# Antibody Fv designs against a bacterial SH3b domain

The target was an SH3b domain-containing protein from *Streptomyces termitum*, possibly a single domain of it: MAVKYYPVAPGYRLNVRSGPGTHYPVVRVLAEGATVPVHCQKPGEWVTGPYGTSCVWDSIGAGQYVSDSYVRTGSDGYVAPRCA

The starting Fv, numbered sequentially along each chain, was: VH: EVKLHQSGAELVNPGASVKISCKAPGYISSKLYIEWVKQRPGHGLEWIGEIFVRNGVTNYNEKFKDKATFTADTSSNTAYMQLSSLTSDDSAVYYCAKDFIAYWGQGTTVTVSS VL: DIELTQSPSSMYASLGERVTITCKASQDVYSLFNWFQQKPGKSPKTLIYHTDDLMDGVPSRFSGSGSGQDYSLIISSLEFEDMGIYYCLQFYDTLKTFGGGTKLELK

Co-folded model of the target and the binder:
């Protein structure tokens, strides 16, 4: 299946990290209204965002991760394959 | 998966208000939005807006912001849409939906009498 | 507002025929796109979500495709029960918008 895109929660700018946690460097910042490709998902740091508290992180590109607690996937679980 | 259940048909007078319910039984995601759609013969489908059930945050289509008001009751997983100051243009079938409009309620017909 | 131009607005087709319905968005919608069927007096039924994902219980003769601005719903071999009105939806924008509909009738 092709990679699926999902919107970031309305009204939020979102840090993109180099790994699945807030202790990894920010590599870029997504503007409000961003939509991201979710290539794979993996557990990482627990983050509280607009969609609740989650340890799921979404890989949106090579070395690019965002917390799933900011991404409107419509699901509390995984919507993409687990990352290797 | 889980069917959305809406309240029954309404026959109302011009100038009145009506409140339509939409219940999402079964498992409810912490990411649940309930979305509302209007359908009139010859006018297609129009998205009215949505409510994030967990915290009540709303997004309205600007066209409907002075017509529709959304609320939600998280304890019953029920969303509500109130339509105010009803006119004949508000006579329509109103649907609720969830998961990016993937699952639809059965519809609620509102008829505004003369 | 993201406008969806759905084509055709109506059509006749024969049983067993391959049917293609298209929607063109006024800008890239990143495959955030659904297709619905509606029969008279009934609520819409979602056939395809996220461009190409078949909903549970929808016959395999239905498929979806597309990217960018251009999206299609395909019925590989038309059946009698496929009559009705078909709609597309984009949900890329917070303001969700629908196509104008395609009425599908048997010859």
């Amino acid at each position: 299946m092709a990679v699926k895109y999902y919107p970031v929660a309305p009204g939020y700018r979102l840090n993109v990290r180099s790994g699945p946690g807030t202790h990894y460097p920010v590599v870029r910042v997504l503007a409000e209204g961003a939509t991201v490709p979710v290539h794979c998902q993996k557990p990482g740091e627990w983050v509280t965002g607009p969609y609740g508290t989650s340890c799921v992180w979404d890989s949106i590109g090579a070395g690019q991760y965002v917390s799933d607690s900011y991404v409107r996937t419509g699901s509390d679980g995984y919507v993409a394959p687990r990352c290797a | 998966e889980v069917k959305l259940h809406q309240s029954g048909a309404e026959l109302v007078n011009p100038g009145a208000s009506v409140k339509i319910s939409c219940k999402a039984p079964g498992y409810i995601s912490s990411k649940l939005y309930i979305e509302w759609v209007k359908q009139r013969p010859g006018h297609g489908l129009e998205w009215i807006g949505e409510i994030f059930v967990r915290n009540g945050v709303t997004n309205y289509n600007e066209k409907f912001k002075d017509k529709a008001t959304f609320t939600a009751d998280t304890s019953s997983n029920t969303a509500y849409m109130q339509l105010s100051s009803l006119t004949s243009d508000d006579s329509a079938v109103y649907y609720c939906a969830k998961d990016f409009i993937a699952y639809w309620g059965q519809g609620t017909t509102v008829t505004v009498s003369s | 507002d993201i406008e969806l131009t759905q084509s055709p607005s109506s059509m006749y087709a024969s049983l067993g025929e391959r049917v293609t319905i298209t929607c063109k968005a006024s800008q890239d919608v990143y495959s955030l796109f659904n297709w619905f069927q509606q029969k008279p007096g009934k609520s819409p039924k979602t056939l395809i979500y996220h461009t190409d994902d078949l909903m549970d219980g929808v016959p395999s003769r239905f498929s979806g495709s597309g990217s960018g601005q251009d999206y299609s719903l395909i019925i590989s071999s038309l059946e009698f029960e496929d009559m009705g009105i078909y709609y597309c939806l984009q949900f890329y924008d917070t303001l969700k918008t629908f196509g104008g509909g395609t009425k599908l009738e048997l010859k």

Every structure and binding outcome described here was computed rather than measured.

## Design 1: VL 31, 32 and 96

With asparagine in place of VL Ser31, glutamine in place of VL Leu32 and arginine in place of VL Lys96, the variant was predicted to perform far better than the starting Fv.

In CDR-L1, Asn31 grazed target Ala2 and Val3, where serine had made no steady contact, and Gln32 lay against target Tyr5 as leucine had. In CDR-L3, Arg96 kept a positive charge near target Arg72. VH Phe100 gained contact with target Tyr6, and VL Asp52 traded its salt bridge to target Lys4 for a hydrogen bond to the Ala2 backbone. A better fit along the target's N-terminal segment may explain the gain, though no mutation was isolated. This became the working design.

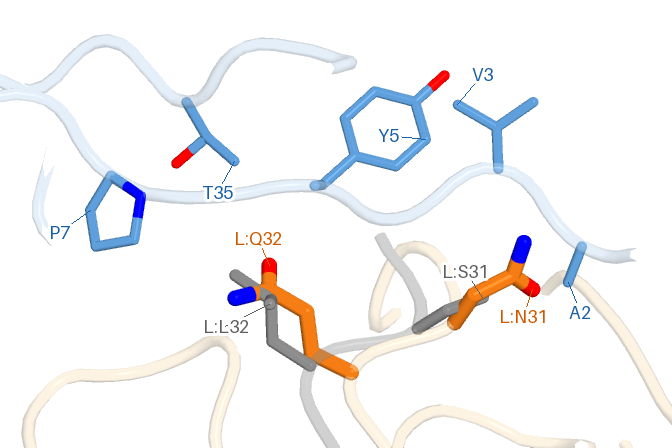
Glutamine in place of VL Leu32 and asparagine in place of VL Ser31, near target Ala2, Val3 and Tyr5, with old side chains gray, new ones orange and target residues blue. Throughout, dashed lines are the polar contacts of just the one model drawn; the text follows the consensus of the predictions, so the two can differ.

## Design 2: VH 27, 33 and 50

The binder received lysine in place of VH Tyr27, isoleucine in place of VH Tyr33 and aspartate in place of VH Glu50. A large impairment of binding was predicted, and the variant was set aside.

It could not be placed reliably on the target. Previously, Tyr27 in CDR-H1 had hydrogen-bonded to target Asp76. Tyr33, in the same loop, had hydrogen-bonded to target Tyr51 and rested against both it and Arg72, while Glu50 in CDR-H2 had formed a salt bridge with that arginine. Isoleucine lacks the ring and hydroxyl, and aspartate has less reach, so the hold on target Arg72 may have suffered twice.

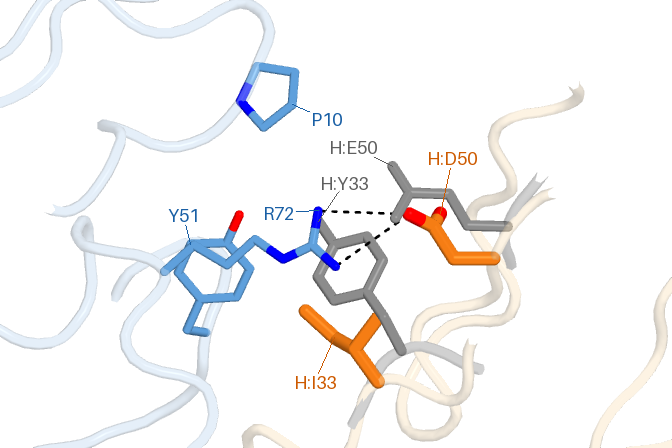
Isoleucine in place of VH Tyr33 and aspartate in place of VH Glu50, near target Tyr51 and Arg72.

## Design 3: VH 29

Lysine in place of VH Ser29 likely made the binder neither tighter nor looser than the working design, which was retained.

The CDR-H1 serine had hydrogen-bonded to target Asp76. Lysine only brushed that residue despite its opposite charge, while VH Lys31 gained a backbone hydrogen bond to it. The serine's bond therefore seemed replaceable.

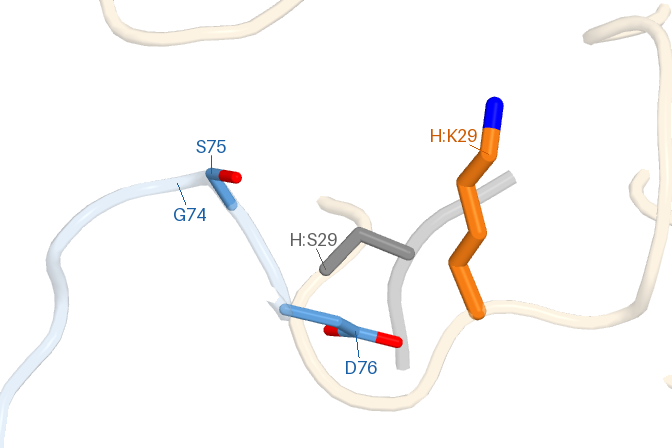
Lysine in place of VH Ser29, near target Ser75 and Asp76.

## Design 4: VH 27, 29 and 33, VL 92

Introducing histidine in place of VH Tyr27, glycine in place of VH Ser29, aspartate in place of VH Tyr33 and glutamate in place of VL Tyr92 sharply lowered predicted affinity. The mutations were dropped.

No dependable binding geometry emerged. The mutations removed two side chains that had hydrogen-bonded to target Asp76, along with the ring that had met target Tyr51 and Arg72. Tyr92 in CDR-L3 had only skimmed target Thr35, so the CDR-H1 changes were the likelier cause.

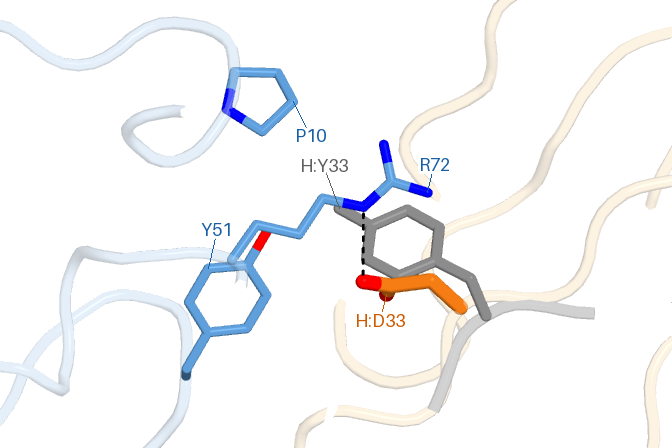
Aspartate in place of VH Tyr33, near target Tyr51 and Arg72.

## Design 5: VH 31

The variant with phenylalanine in place of VH Lys31 was predicted to perform far worse than the working design and was discarded.

This CDR-H1 lysine had lain along target Tyr51, Gly74 and Ser75. It had formed a salt bridge with target Asp68 and hydrogen bonds to Thr73 and the backbones of Asp68 and Val71. A bulky, uncharged ring could supply none of these polar interactions, which probably explains why the modelled complex became uncertain.

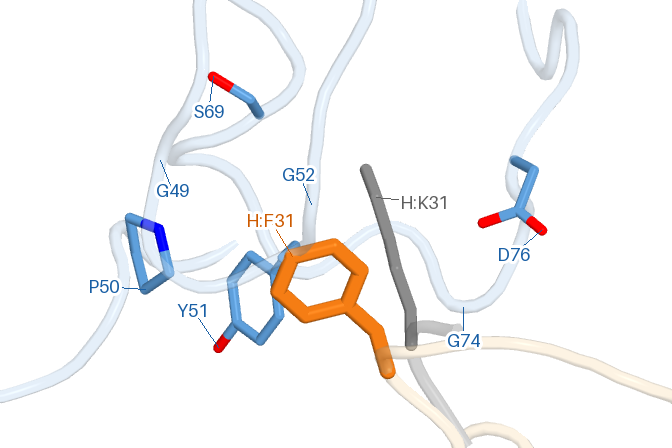
Phenylalanine in place of VH Lys31, laid onto the earlier design's pose near target Tyr51, Gly74 and Asp76.

## Design 6: VL 29

The binder was changed by isoleucine in place of VL Val29. No net effect on binding was predicted, and valine stayed.

Neither side chain at this CDR-L1 position touched the target consistently, so the extra carbon apparently had little to engage.

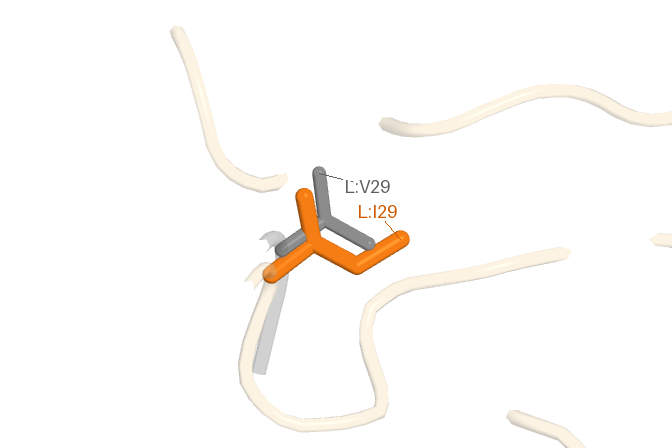
Isoleucine in place of VL Val29, with no target residue close enough to draw.

## Design 7: VL 30

Leucine in place of VL Tyr30 was predicted to make the binder tighter than the working design.

The CDR-L1 tyrosine had been making only glancing contact with target Tyr5, whereas leucine settled against the ring. In CDR-L2, Asp52 gained contact with target Met1, and Asp53 with target Lys4. A compact, branched hydrophobic side chain apparently fitted this strand better than a long aromatic one. The variant became the working design.

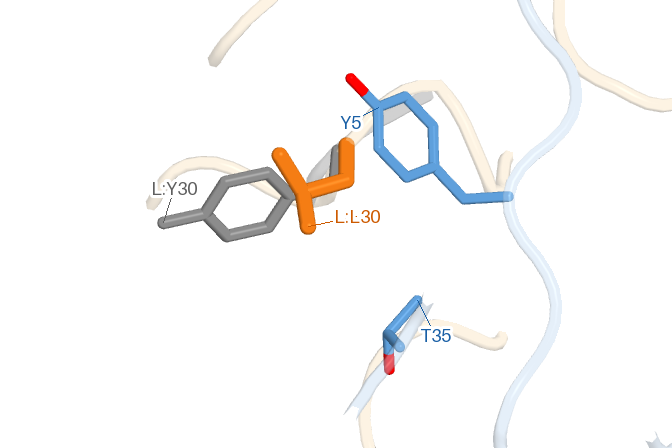
Leucine in place of VL Tyr30, near target Tyr5 and Thr35.

## Design 8: VL 29, 55 and 93

Introducing isoleucine in place of VL Val29, lysine in place of VL Met55 and serine in place of VL Asp93 left predicted affinity about the same. The variant was not adopted.

These positions, one in each VL loop, had no lasting target contact before or after. Elsewhere, VH Arg54 gained a hydrogen bond to the target Pro50 backbone, while VL contacts with target Ala2 and Val3 lapsed, at no evident net cost.

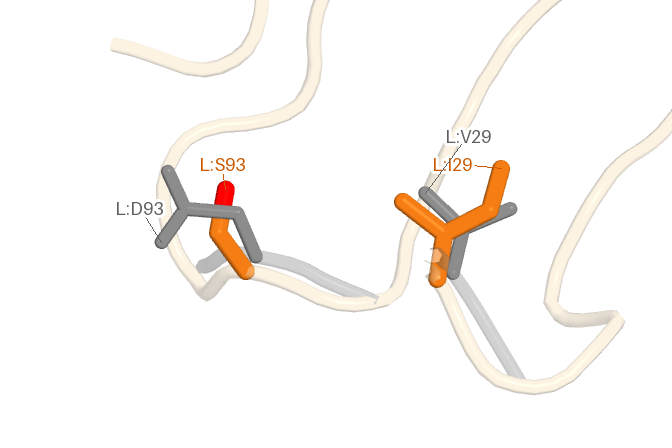
Isoleucine in place of VL Val29 and serine in place of VL Asp93, with no target residue close enough to draw.

## Design 9: VL 33

With leucine in place of VL Phe33, the variant was predicted to perform on par with the working design, so phenylalanine remained.

Neither residue at this CDR-L1 site engaged the target steadily. VL His50 gained a hydrogen bond to the target Tyr5 backbone without apparent benefit.

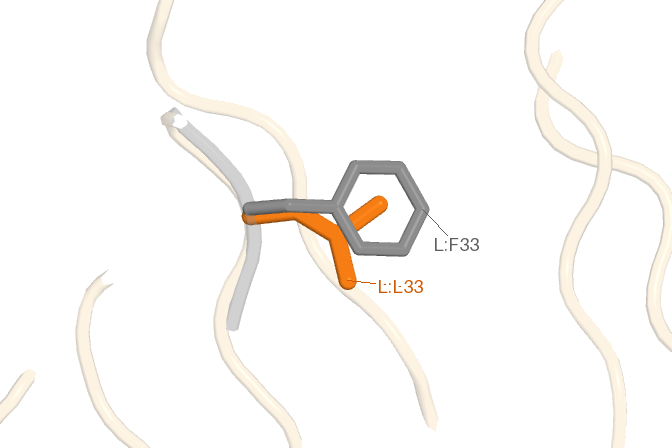
Leucine in place of VL Phe33, with no target residue close enough to draw.

## Design 10: VH 57, VL 29 and 33

The binder received alanine in place of VH Val57, isoleucine in place of VL Val29 and leucine in place of VL Phe33. Modelled binding was essentially unchanged, and the working design stood.

Like the two VL sites, position 57 in CDR-H2 stayed out of regular contact with the target. Combining these peripheral mutations revealed no hidden advantage.

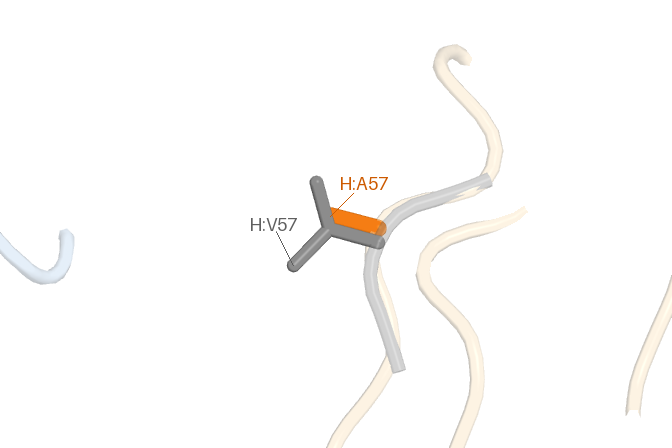
Alanine in place of VH Val57, with no target residue close enough to draw.

## Design 11: VH 30, 35 and 57, VL 93

Lysine in place of VH Ser30, tyrosine in place of VH Glu35, alanine in place of VH Val57 and serine in place of VL Asp93 together gave a tighter predicted binder. All four entered the working design.

In CDR-H1, Ser30 had hydrogen-bonded to target Asp76 and the Tyr51 backbone. Lys30 kept the main-chain bond to Asp76, lay against that residue and reached the target Thr53 backbone instead. Tyr35 replaced the glutamate's salt bridge to target Arg72 with a hydrogen bond, while VL Asp52 regained its salt bridge to target Lys4.

Ala57 and Ser93 made no steady contact and had appeared in neutral designs. The gain thus probably came from the CDR-H1 pair, whose contributions could not be separated.

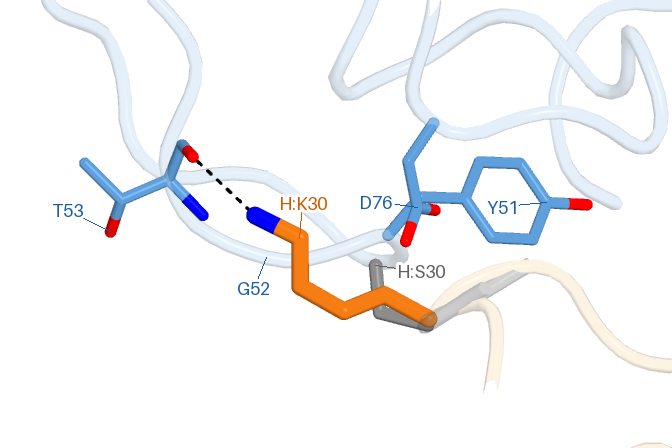
Lysine in place of VH Ser30, near target Tyr51, Thr53 and Asp76.

## Design 12: VH 30 and 33, VL 32 and 53

Introducing threonine in place of VH Lys30, lysine in place of VH Tyr33, glycine in place of VL Gln32 and lysine in place of VL Asp53 greatly reduced computed affinity. None was kept.

The prediction yielded no trustworthy complex. Threonine lacked the reach of Lys30, and glycine had no side chain to rest on target Tyr5. The new lysines put positive charge where Tyr33 had met target Arg72 and where Asp53 had paired with target Lys4, so repulsion may have compounded the losses.

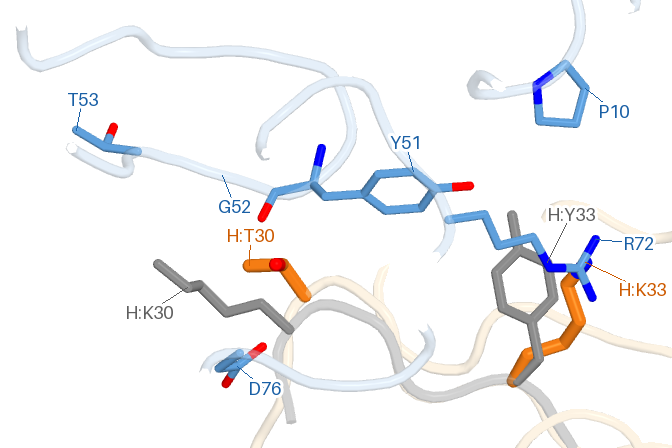
Lysine in place of VH Tyr33 and threonine in place of VH Lys30, laid onto the earlier design's pose near target Tyr51, Thr53, Arg72 and Asp76.

## Design 13: VH 33 and 35, VL 31 and 96

The variant with valine in place of VH Tyr33, tryptophan in place of VH Tyr35, tyrosine in place of VL Asn31 and threonine in place of VL Arg96 was predicted to perform far worse than the working design. It was abandoned.

Its position on the target was unresolved. Both replaced tyrosines had engaged target Arg72, and Asn31 had hydrogen-bonded to the target Val3 backbone. Any relief from removing the like charge of Arg96 near target Arg72 was apparently outweighed.

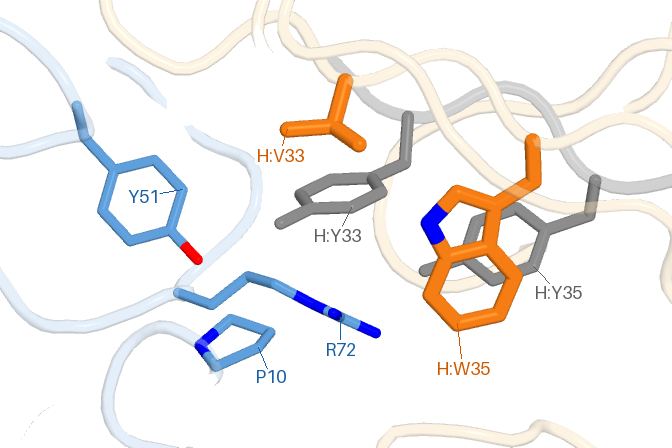
Valine in place of VH Tyr33 and tryptophan in place of VH Tyr35, near target Tyr51 and Arg72.

## Design 14: VH 29, 33 and 35

The binder was changed by alanine in place of VH Ser29, alanine in place of VH Tyr33 and proline in place of VH Tyr35. Predicted binding was severely impaired, and the working design stayed.

Ala29 touched target Ser75 and Asp76 without the serine's hydrogen bond. Ala33 lost target Tyr51 and scarcely reached Arg72, while Pro35 made no stable contact. VH Phe52 came to rest against that arginine but seemingly could not compensate for the missing tyrosines.

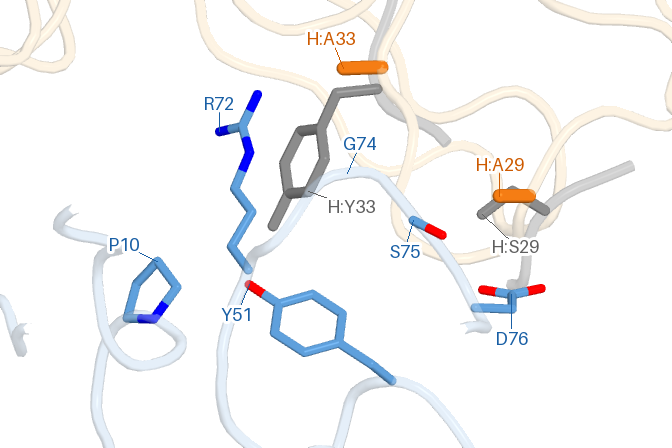
Alanine in place of VH Ser29 and of VH Tyr33, near target Tyr51, Arg72 and Asp76.

## Design 15: VL 52

Glutamate in place of VL Asp52 likely made the binder looser than the working design and was not retained.

The CDR-L2 aspartate had nestled against target Met1 and Ala2, hydrogen-bonded to the Ala2 backbone and formed a salt bridge with Lys4. Glutamate kept only the hydrogen bond, and neighboring VL contacts with target Ala2, Val3 and Lys4 also disappeared. Since the charge was unchanged, the added length probably disturbed a close fit.

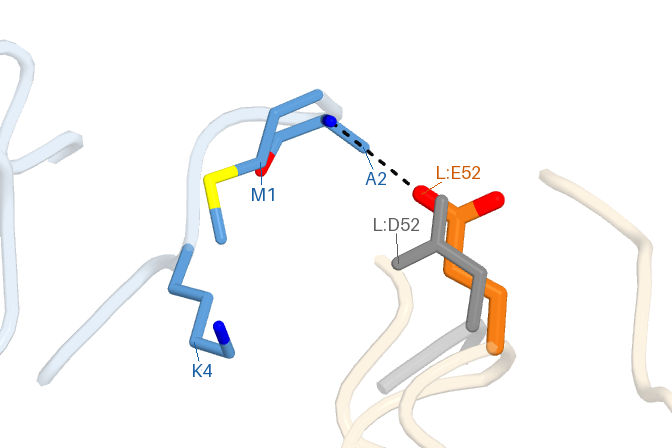
Glutamate in place of VL Asp52, near target Met1, Ala2 and Lys4.

## Design 16: VH 29 and 30, VL 30

Introducing isoleucine in place of VH Ser29, arginine in place of VH Lys30 and serine in place of VL Leu30 lowered predicted affinity steeply. The variant was set aside.

Arg30 gained a salt bridge to target Asp76 and bonded to the target Tyr51 backbone instead of Thr53. However, Ile29 only grazed Asp76, and VH Tyr27 lost its hold there. VL Ser30 gave up the leucine's contacts with target Tyr5 and Thr35. Losses in both chains presumably outweighed the new ion pair.

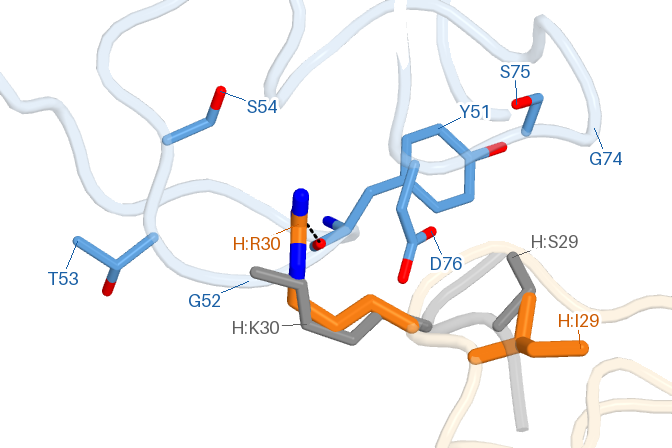
Arginine in place of VH Lys30 and isoleucine in place of VH Ser29, near target Tyr51, Thr53 and Asp76.

## Design 17: VH 31, VL 30, 32 and 52

With arginine in place of VH Lys31, methionine in place of both VL Leu30 and VL Gln32, and leucine in place of VL Asp52, the variant was predicted to perform worse than the working design. It was not adopted.

Arg31 kept most of the lysine's interactions and added a salt bridge to target Asp76, but VH Tyr27 lost that residue and VH Lys30 lost target Thr53. Both methionines lay against target Tyr5. Leu52 touched target Ala2 but could form neither of the aspartate's polar bonds, one plausible contributor to the decline.

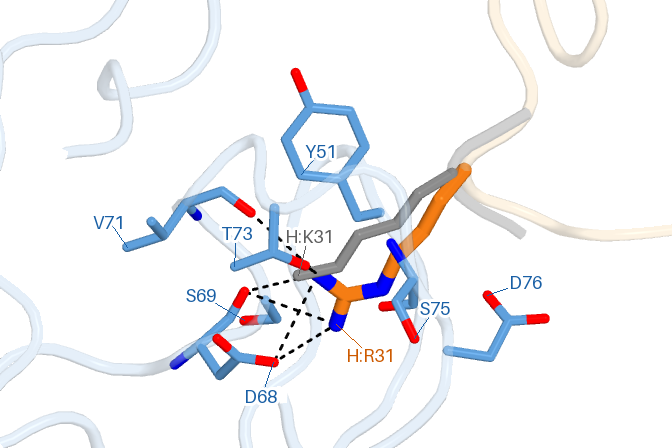
Arginine in place of VH Lys31, near target Asp68, Val71, Thr73 and Asp76.

## The resulting Fv

Design 11 was the best overall, with a confidently modelled interface and far better predicted binding than the starting Fv. It carried new residues Lys30, Tyr35 and Ala57 in VH, and Leu30, Asn31, Gln32, Ser93 and Arg96 in VL.

Its sequence was: VH: EVKLHQSGAELVNPGASVKISCKAPGYISKKLYIYWVKQRPGHGLEWIGEIFVRNGATNYNEKFKDKATFTADTSSNTAYMQLSSLTSDDSAVYYCAKDFIAYWGQGTTVTVSS VL: DIELTQSPSSMYASLGERVTITCKASQDVLNQFNWFQQKPGKSPKTLIYHTDDLMDGVPSRFSGSGSGQDYSLIISSLEFEDMGIYYCLQFYSTLRTFGGGTKLELK

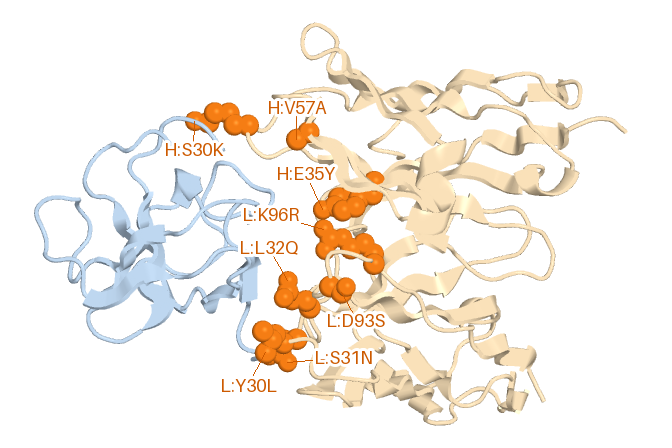
The final complex, with the target pale blue, the binder pale orange and side chains that differ from the start as orange spheres.

## What the target wants from a binder

The predictions favored a VH that gripped the target's Tyr51 and its Asp68 to Asp76 stretch. VH 31 called for a slender, positively charged hydrogen-bond donor, best met by lysine. Target Arg72 was held by VH Tyr33, Tyr35, Glu50 and Phe100, and target Tyr51 by VH Tyr33 and Phe52. Every design that replaced Tyr33 fared far worse, although it was never changed alone. VH Tyr27, Ser29 and Lys30 supplied hydrogen bonds to target Asp76, with position 29 tolerating lysine.

Along the target's N-terminal segment, the predictions favored leucine at VL 30 against Tyr5, supported by VL Gln32, with VL Asn31 and His50 bonding to the backbone. Short acidic side chains at VL 52 and 53 complemented target Lys4.

The models argued against phenylalanine at VH 31 and a longer acid at VL 52 and, less directly, against stripping the tyrosines around target Arg72 or adding positive charge opposite target Lys4. Extra salt bridges to target Asp76 did not rescue designs that lost other contacts, and mutations confined to positions out of contact brought no predicted gain.